The target is acylphosphatase from Paramecium.

Target sequence: MIKKYFSFDFQVIGKVQGVFFRKFTKEQGTNLGLVGWVENQKDGSVKGVAQGDQKKCEEMIHWLSNVGSPKSKIEKMIKTNEREIDKLQYKDFSVRDDKKQK

Starting antibody Fv, numbered sequentially along each chain: VH: QVQLQQSGPELVRPGVSVKISCKGSGHDSDFYFSHWVRQSHVKSLEWIGVIALNLGNTNYNQRFKGKATMTVDKSSSTAYLELARLTSEDSAIYYCSRLEFYSFSQKVYWGQGTTLTVSS VL: DIMLTQSPLSLPVSLGDQASISCRSSQGFDDGTVVNYYEWYLQKPGQSPKLLIYKVSNRASGVPDRFSGSGSGTDFILKISRVEAEDLGVYYCFQSRSQRPTFGGGTKLEIK

Structure prediction before any mutation:
């Protein structure tokens, strides 16, 4: 039996920077047993990748769409590159620092 | 068989607070999202907010900020909605609902509703 | 901020009729990359709402195949191919894509 995982990319638009959004995303992703990463974008959005069990990915999608961090205000959640994968491509769920400036 | 049991009806005076409970049973200890919705004759169904049971963090409809406070007790699988500074405009049926995800579907469970009457 | 306008507000039918209920959204949902949580609920008298359709067109578990959902852009439709007595009640559309969830005002399906 070959175990299948799911992978999706996300971009969250709204009041999502300066509100601990990345910290809570890492905590939620880790608690769901997902791997991937989350990063602030220059345009004010937050982007990332989540991979793992399909049920847990759906729970993560709901969290990213409707819950977020306590002070966040989510305007739009964009889901792309959704696919089945045979192997997880990350070892944990990590926060990436803002390195787009300089 | 997930079942959501809400606390009984409330008849209260304006200005007081009330706390409504929603106890879940028949589910796994998986992560849940608990939503609160109210229904009145004037506004029909209004979404109040959502609380994530695993982290306790919340997202409120701005119209209910300061009015509603959502909390959870994980040990009893009970979600709470506290409503403050009640007025007759808060008279409604208050529902809790929970989302459960499966590989090929999702399920939404609803409590039976709690009728709140704020009489002047 | 997304308003859902349902029509008609009341839909009288005879048993066996086809019924069609419309829901118009103030903002479009046609971006295939945007998460789309568009649903239909039925509420019978004295009961809590029950999910009929999720993600625009998927029937929830236990929902008969005479119910179908469709739509794109701002326009969404619930169809009942042959109304039965158990289908009577108030139908609500609902959206929860990446914005505050909102419900339509309801459509009462009732006997002529």
């Amino acid at each position: 039996m070959i175990k299948k995982y799911f992978s999706f990319d996300f971009q969250v638009i709204g009041k999502v920077q300066g509100v601990f959004f990345r910290k809570f995303t890492k905590e939620q992703g880790t608690n769901l047993g997902l791997v991937g990463w989350v990063e602030n974008q220059k345009d004010g959005s937050v982007k990332g990748v989540a991979q793992g069990d399909q049920k847990k990915c759906e729970e993560m999608i709901h969290w990213l769409s409707n819950v977020g961090s306590p002070k966040s205000k989510i305007e739009k959640m964009i889901k792309t590159n959704e696919r089945e994968i045979d192997k997880l491509q990350y070892k944990d769920f990590s926060v990436r620092d803002d390195k787009k400036q300089k | 068989q997930v079942q959501l049991q809400q606390s009984g009806p409330e008849l209260v005076r304006p200005g007081v607070s009330v706390k409504i409970s929603c106890k879940g049973s028949g589910h796994d200890s998986d992560f849940y999202f608990s939503h609160w919705v109210r229904q009145s004759h004037v506004k029909s169904l209004e979404w109040i907010g959502v609380i994530a049971l695993n982290l306790g963090n919340t997202n409120y409809n701005q119209r209910f900020k300061g009015k509603a406070t959502m909390t959870v007790d994980k040990s009893s699988s009970t979600a709470y909605l506290e409503l403050a500074r009640l007025t007759s405009e808060d008279s409604a049926i208050y529902y809790c609902s929970r989302l459960e995800f499966y590989s090929f579907s999702q399920k939404v469970y609803w409590g039976q509703g709690t009728t709140l009457t704020v009489s002047s | 901020d997304i308003m859902l306008t349902q029509s008609p507000l009341s839909l009288p039918v005879s048993l066996g009729d086809q019924a069609s209920i419309s829901c118009r959204s103030s903002q479009g949902f046609d971006d295939g990359t945007v998460v789309n949580y568009y649903e239909w609920y039925l509420q019978k008298p004295g009961q809590s709402p029950k999910l009929l359709i999720y993600k625009v067109s998927n029937r929830a578990s236990g929902v008969p195949d005479r119910f179908s959902g469709s739509g794109s852009g701002t326009d969404f439709i619930l169809k009942i191919s042959r109304v039965e007595a158990e289908d009577l009640g108030v139908y609500y559309c609902f959206q929860s894509r990446s914005q505050r969830p909102t419900f339509g005002g309801g459509t009462k399906l009732e006997i002529k």

All structures and binding outcomes here come from computation rather than experiment.

## Candidate 1: VH F31G and F33S

The VH F31G/F33S variant is predicted to bind far worse than the starting design. Both positions lie in CDR-H1, where F31 rests against target N31 and L32, and F33 covers target E59, H62, W63 and V67 along a helix. The variant finds no reliable binding mode. Removing both rings probably strips away too much nonpolar surface, though their shares cannot be separated.

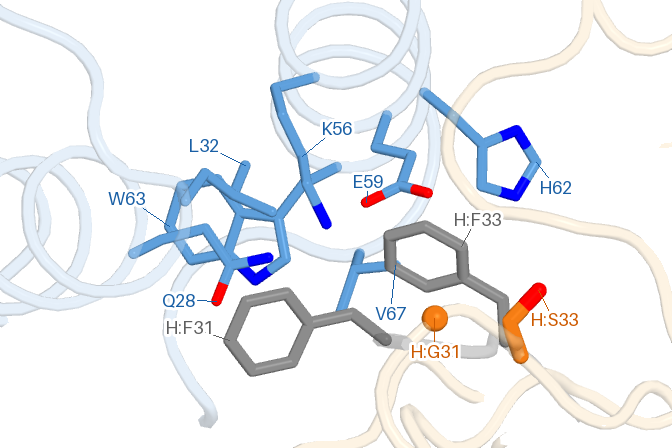
VH F31G and F33S laid onto the earlier pose near target L32, H62 and W63, with old side chains gray, new ones orange and target residues blue. Only one of the repeated predictions is pictured each time, with dashes for its possible hydrogen bonds; a bond that most other predictions lack is treated as absent in the text.

## Candidate 2: VH F31V

VH F31V gives a tighter predicted complex than the starting design. Valine keeps the contact with target L32 and trades target N31 for E59, so an aromatic ring is dispensable here. A compact hydrophobe may simply sit better between the two target helices. Elsewhere, VH N57 reaches target F24 and VL Q99 reaches target I74, while VL S98 leaves target K76. This becomes the current lead.

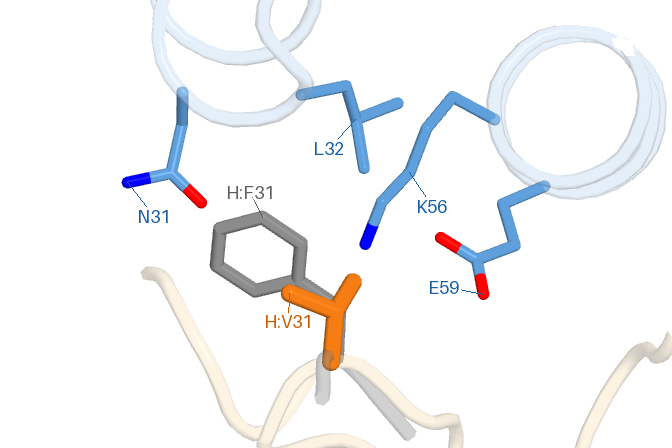
VH F31V beside target N31, L32, K56 and E59.

## Candidate 3: VH S29D and VL P101E

With VH S29D and VL P101E, the binder is expected to bind much more weakly than the current lead. VH S29 in CDR-H1 grazes target K55, K56 and E59, and VL P101 in CDR-L3 grazes target N66. With both made acidic, the model cannot settle on a pose. The lysines might welcome an aspartate, but target E59 could repel it, and the glutamate may be costly to bury.

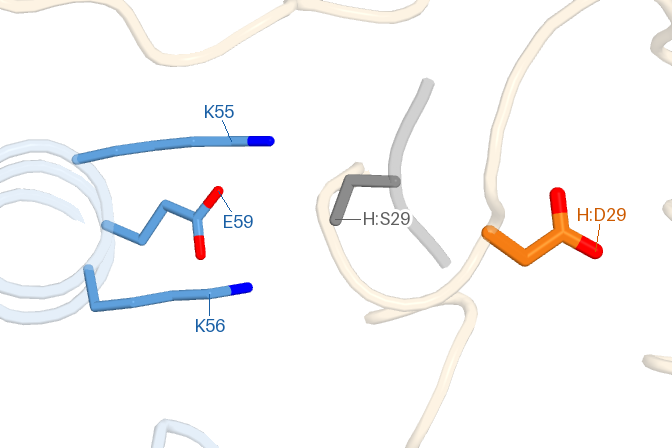
VH S29D laid onto the earlier pose, near target K55, K56 and E59.

## Candidate 4: VL S98D and Q99L

A binder carrying VL S98D and Q99L is a much weaker prospect in the predictions. In CDR-L3, S98 only skims the target, but Q99 hydrogen-bonds to the backbone of target V67 and I74 and lies against target K73 and I74. No convincing complex forms. Leucine cannot make side-chain hydrogen bonds, and aspartate brings charge close to target E75, so either could be responsible.

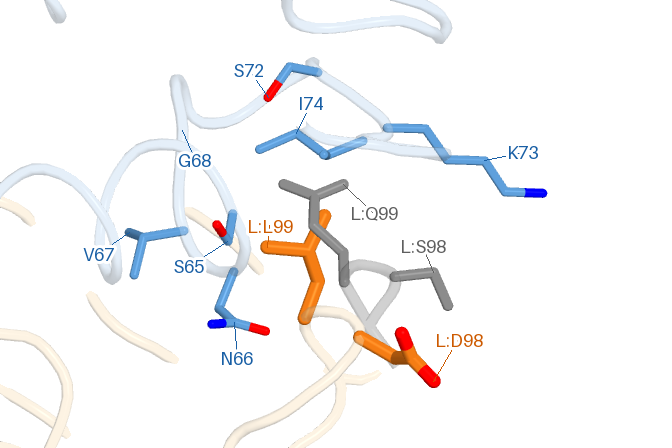
VL S98D and Q99L near target S65, N66, V67, K73 and I74.

## Candidate 5: VH L99I

In silico, VH L99I should leave affinity about where it is. The CDR-H3 leucine presses against target H62, whereas isoleucine only brushes it. That loosening seems to cost little, perhaps because other binder residues also cover the histidine. The current lead keeps leucine.

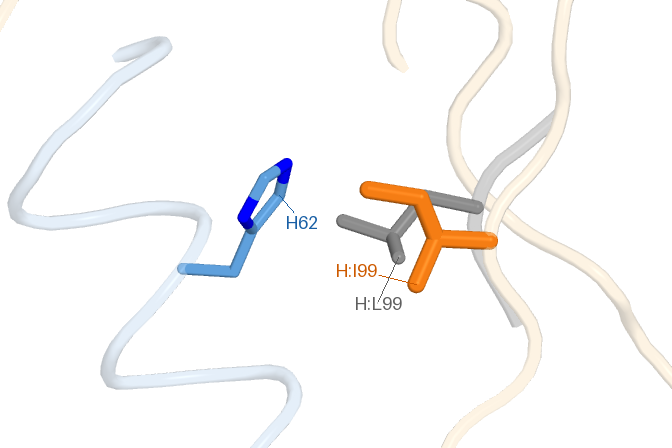
VH L99I beside target H62.

## Candidate 6: VH L55Y

Should the binder carry VH L55Y, its predicted affinity falls sharply. L55 in CDR-H2 lies against target E27 and Q28 on the first helix, and with tyrosine there is no dependable pose. This mutation stands alone, so the loss belongs to it. The longer, rigid ring probably cannot fit where leucine does.

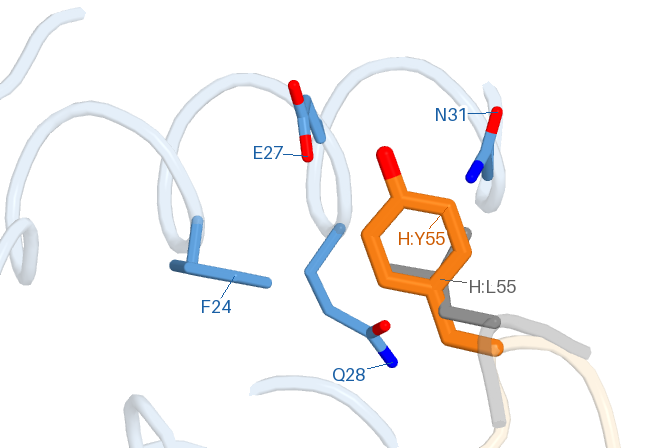
VH L55Y near target F24, E27, Q28 and N31.

## Candidate 7: VH F33W and V50T

The VH F33W/V50T variant is predicted to bind far worse than the current lead. F33 and the CDR-H2 residue V50 both touch target V67, and the variant has no well-defined docking. Tryptophan may overfill the space beside target H62 and W63, while threonine puts a hydroxyl into a nonpolar contact.

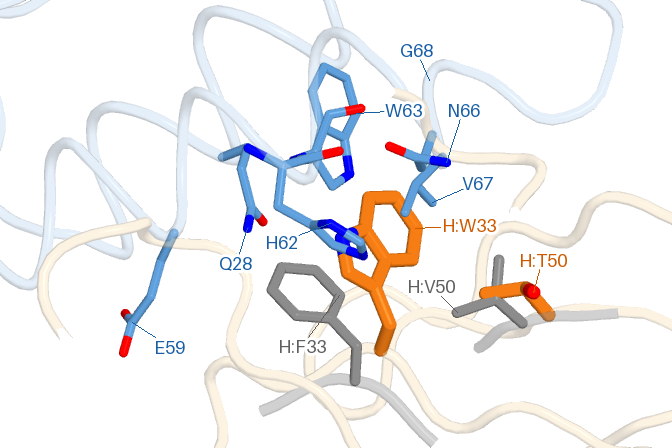
VH F33W and V50T laid onto the earlier pose, near target H62, W63 and V67.

## Candidate 8: VH S29Y and VL F29L

VH S29Y with VL F29L comes out far looser in the model. VH S29 sits just short of target K55, K56 and E59, while VL F29 in CDR-L1 makes no persistent target contact. The pose becomes uncertain. Tyrosine could crowd the charged patch, although an indirect effect on the shape of CDR-L1 remains possible.

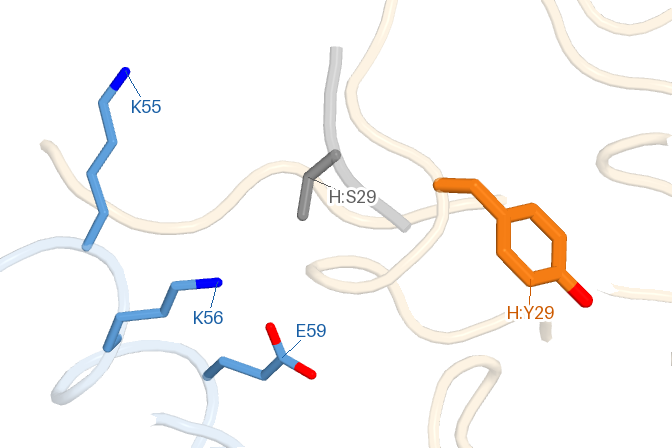
VH S29Y near target K55, K56 and E59.

## Candidate 9: VH F101Q and VL Y37W

With VH F101Q and VL Y37W, binding is expected to be much poorer. VH F101 in CDR-H3 lies across target E58, E59 and H62, and VL Y37 in CDR-L1 lightly touches the same helix. No credible pose emerges. Glutamine may give up useful hydrophobic cover, and tryptophan may need more room than the helix leaves.

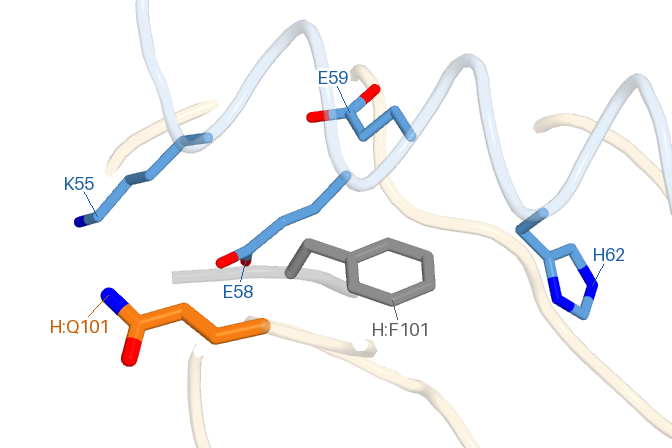
VH F101Q near target K55, E58, E59 and H62.

## Candidate 10: VH S103T and VL S98G

The binder with VH S103T and VL S98G is a stronger prospect by prediction. At VH 103 in CDR-H3, threonine keeps serine's backbone hydrogen bond to target Q54. At VL 98, glycine turns a glancing approach into backbone hydrogen bonds with target S65 and N66, perhaps because the loop can draw closer without a side chain.

VL R97 also meets target K76, though the salt bridge from VL K55 to target E58 goes. The contacts point toward the glycine, but neither mutation is tested alone. Both enter the current lead.

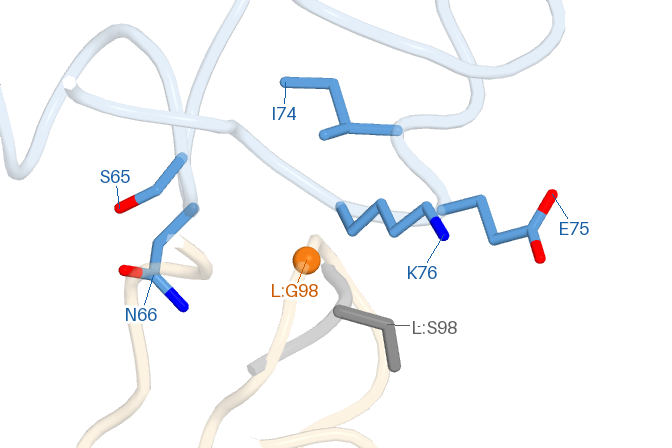
VL S98G near target S65, N66, I74, E75 and K76.

## Candidate 11: VH F33G and L99P

In silico, VH F33G with L99P should lower affinity drastically. Both original side chains lie against target H62, and F33 also covers target E59, W63 and V67. The variant cannot be placed with confidence. Glycine presumably leaves a cavity, and proline may distort the base of CDR-H3.

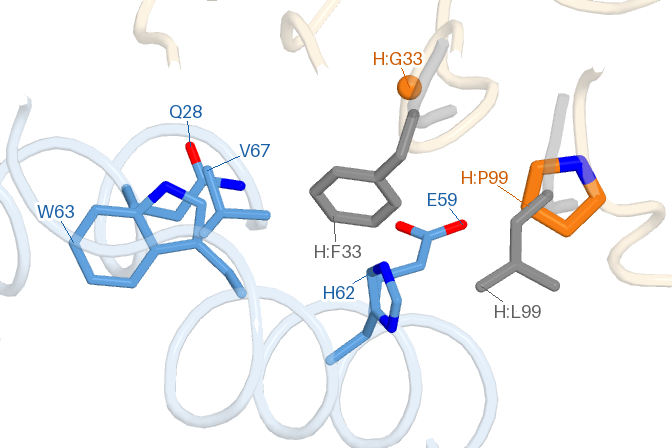
VH F33G and L99P laid onto the earlier pose, near target E59, H62, W63 and V67.

## Candidate 12: VH T103R and VL V35P

Give the binder VH T103R and VL V35P, and its computed affinity drops steeply. VL V35 in CDR-L1 nestles against target I61, S65, M77 and K79 and pairs its backbone with that of M77, in a target strand. Proline, which has no amide hydrogen, retains only the K79 contact.

VH R103 loses the hydrogen bond to target Q54, and VH Y32 displaces V31 against target L32 and E59. Broken strand pairing is a plausible cause, though the arginine may contribute.

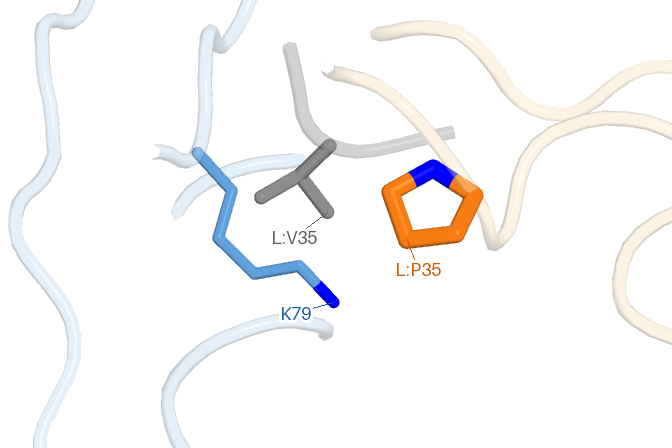
VL V35P near target K79, with the old binder laid onto the new pose.

## Candidate 13: VH L53N and VL T33N

The VH L53N/VL T33N variant is predicted to bind better than the current lead. VH 53 in CDR-H2 has no lasting target contact in either form. VL N33 in CDR-L1, like the threonine, pairs its backbone with target K79 and leans on target T80.

Farther away, VH F104 engages target Q54, and some CDR-H2 contacts shift or disappear. The contacts at the mutated sites do not explain the gain. Both mutations are carried forward.

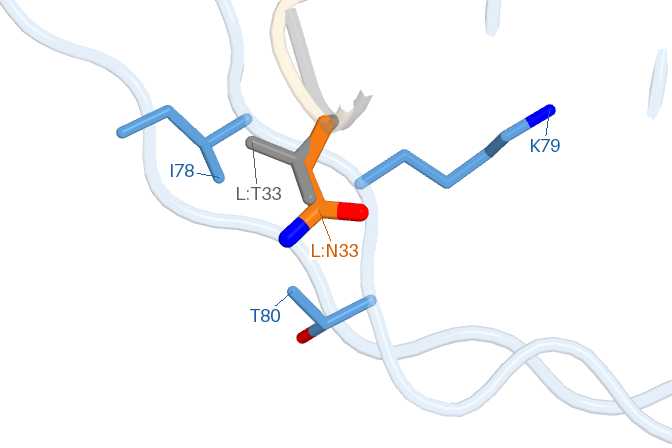
VL T33N beside target I78, K79 and T80.

## Candidate 14: VH F33Y and F101N

VH F33Y with F101N gives a much looser predicted complex. Y33 keeps the phenylalanine's packing and adds hydrogen bonds to target Q28 and the backbone of target E59. N101, however, merely grazes target E58, abandoning target E59 and H62, and VH S29 loses its bond to target K55.

Lost cover at VH 101 seems the likelier cause, as may also be true of candidate 9. The tyrosine's extra bonds do not rescue the pair.

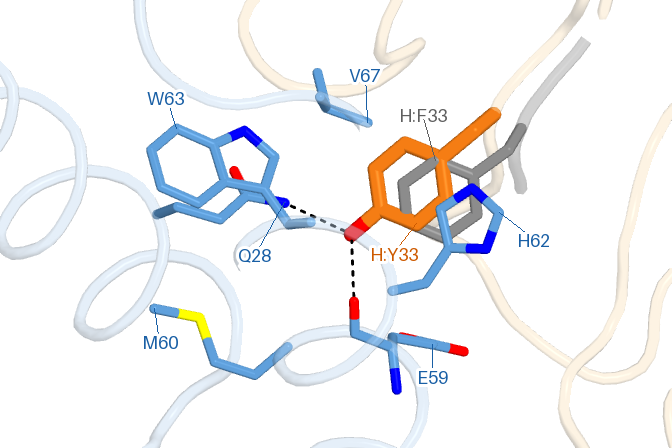
VH F33Y near target Q28, E59, H62, W63 and V67.

## Candidate 15: VL F29D

The VL F29D variant is expected to bind about as well as the current lead. Neither side chain holds a contact with the target, and CDR-L1 gives up some packing through VL V35 and Y37 without evident cost. Tolerance of so drastic a swap suggests that VH S29Y was the more damaging half of candidate 8. The mutation is not kept.

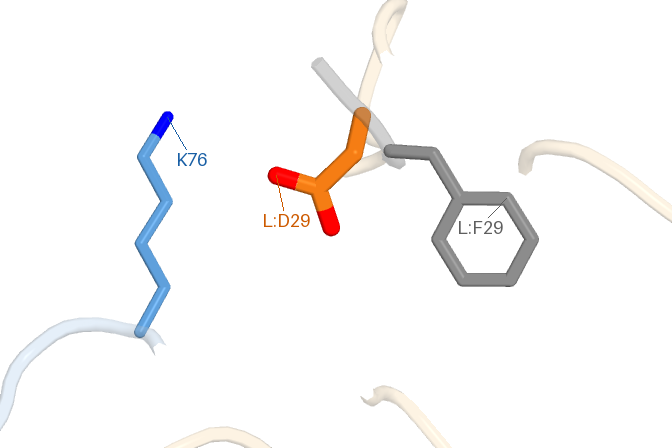
VL F29D with target K76.

## Candidate 16: VL R97L

The binder with VL R97L is comparable to the current lead in the model. Both residues rest against target K76, suggesting that this CDR-L3 contact relies on the aliphatic part of the side chain. Removing a positive charge beside the lysine brings no clear benefit, and arginine stays.

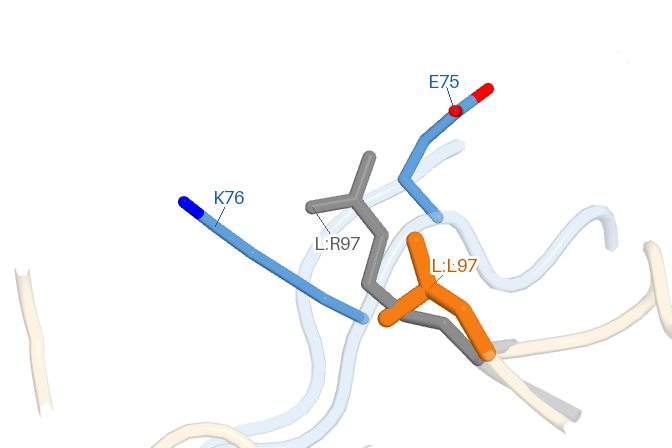
VL R97L near target E75 and K76.

## Candidate 17: VH F101L and VL P101N

In silico, VH F101L with VL P101N should raise affinity. VH L101 preserves the packing on target E58, E59 and H62 and adds a backbone hydrogen bond to target K55. VL N101 hydrogen-bonds to target N66, where proline had no stable contact. VH Y102 and T103 settle against target K55 and Q54 as VH F104 withdraws.

Leucine may supply the hydrophobic cover that glutamine and asparagine lack, while the neutral amide at VL 101 may fit better than candidate 3's glutamate. The credit cannot be divided, and both join the current lead.

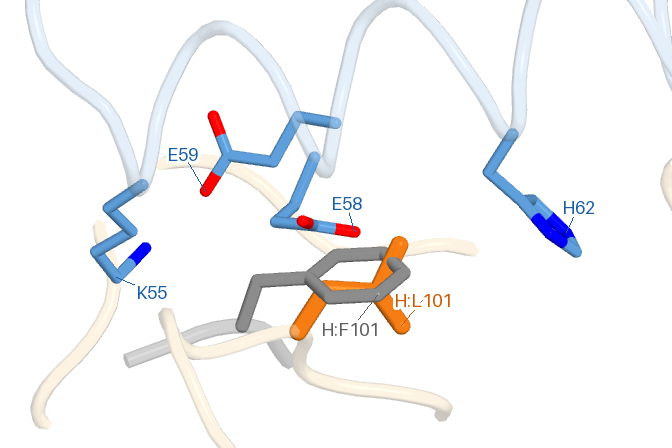
VH F101L against target K55, E58, E59 and H62.

## Candidate 18: VH S29F and VL G98S

Should the binder take VH S29F and VL G98S, its predicted affinity falls a long way. VH S29 by now hydrogen-bonds to target K55 and E59. Phenylalanine loses those bonds, and neighboring VH D30 loses its salt bridge to target K56.

VL S98 keeps the backbone bond to target N66 and adds contacts with target I74 and E75. Suspicion therefore falls mainly on the phenylalanine, although restoring serine may also undo an earlier gain. Neither mutation is kept.

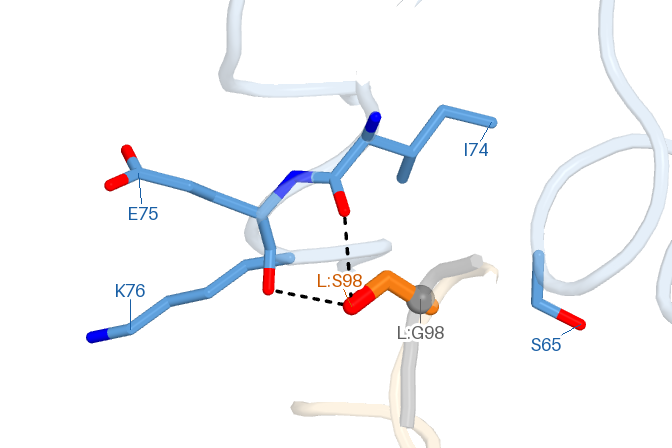
VL G98S near target S65, I74, E75 and K76.

## The resulting design

Candidate 17 is the best overall, with a confidently modelled interface and far better predicted binding than the start. It carries VH F31V, L53N, F101L and S103T, with VL T33N, S98G and P101N.

Final sequence: VH: QVQLQQSGPELVRPGVSVKISCKGSGHDSDVYFSHWVRQSHVKSLEWIGVIANNLGNTNYNQRFKGKATMTVDKSSSTAYLELARLTSEDSAIYYCSRLELYTFSQKVYWGQGTTLTVSS VL: DIMLTQSPLSLPVSLGDQASISCRSSQGFDDGNVVNYYEWYLQKPGQSPKLLIYKVSNRASGVPDRFSGSGSGTDFILKISRVEAEDLGVYYCFQSRGQRNTFGGGTKLEIK

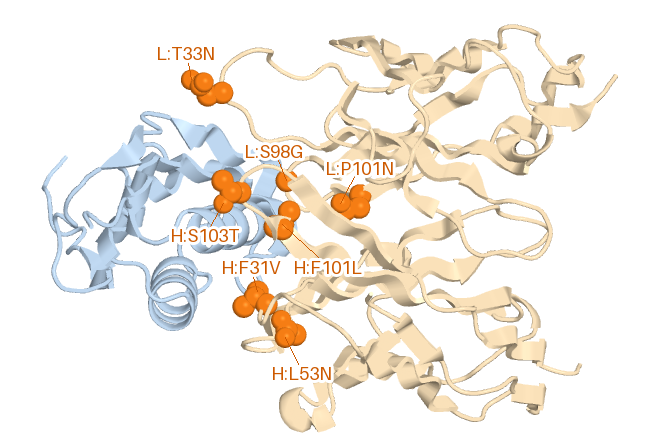
The final complex, with the target pale blue, the binder pale orange and side chains that differ from the start as orange spheres.

## What this target wants

The predictions favor moderately sized hydrophobic side chains against the target helices. Phenylalanine at VH 33 covers target E59, H62, W63 and V67, supported by leucine at VH 101 and leucine or isoleucine at VH 99. Valine suits VH 31 beside target L32, and leucine suits VH 55 beside target E27.

Around that core, they favor small or polar residues that hydrogen-bond: serine at VH 29 for target K55 and E59, glycine at VL 98 and asparagine at VL 101 for target N66, and glutamine at VL 99 for the target backbone around I74. VL N33 and V35 should keep their backbone pairing with target K79 and M77. VL 29 and 97 appear more forgiving.

The clearest thing to avoid is tyrosine at VH 55. The predictions also disfavor replacing VH F33, aromatic or acidic residues at VH 29, amides at VH 101, acids at VL 98 or 101, and proline at VL 35 or VH 99. These were all tested in pairs, so their individual effects remain inferences.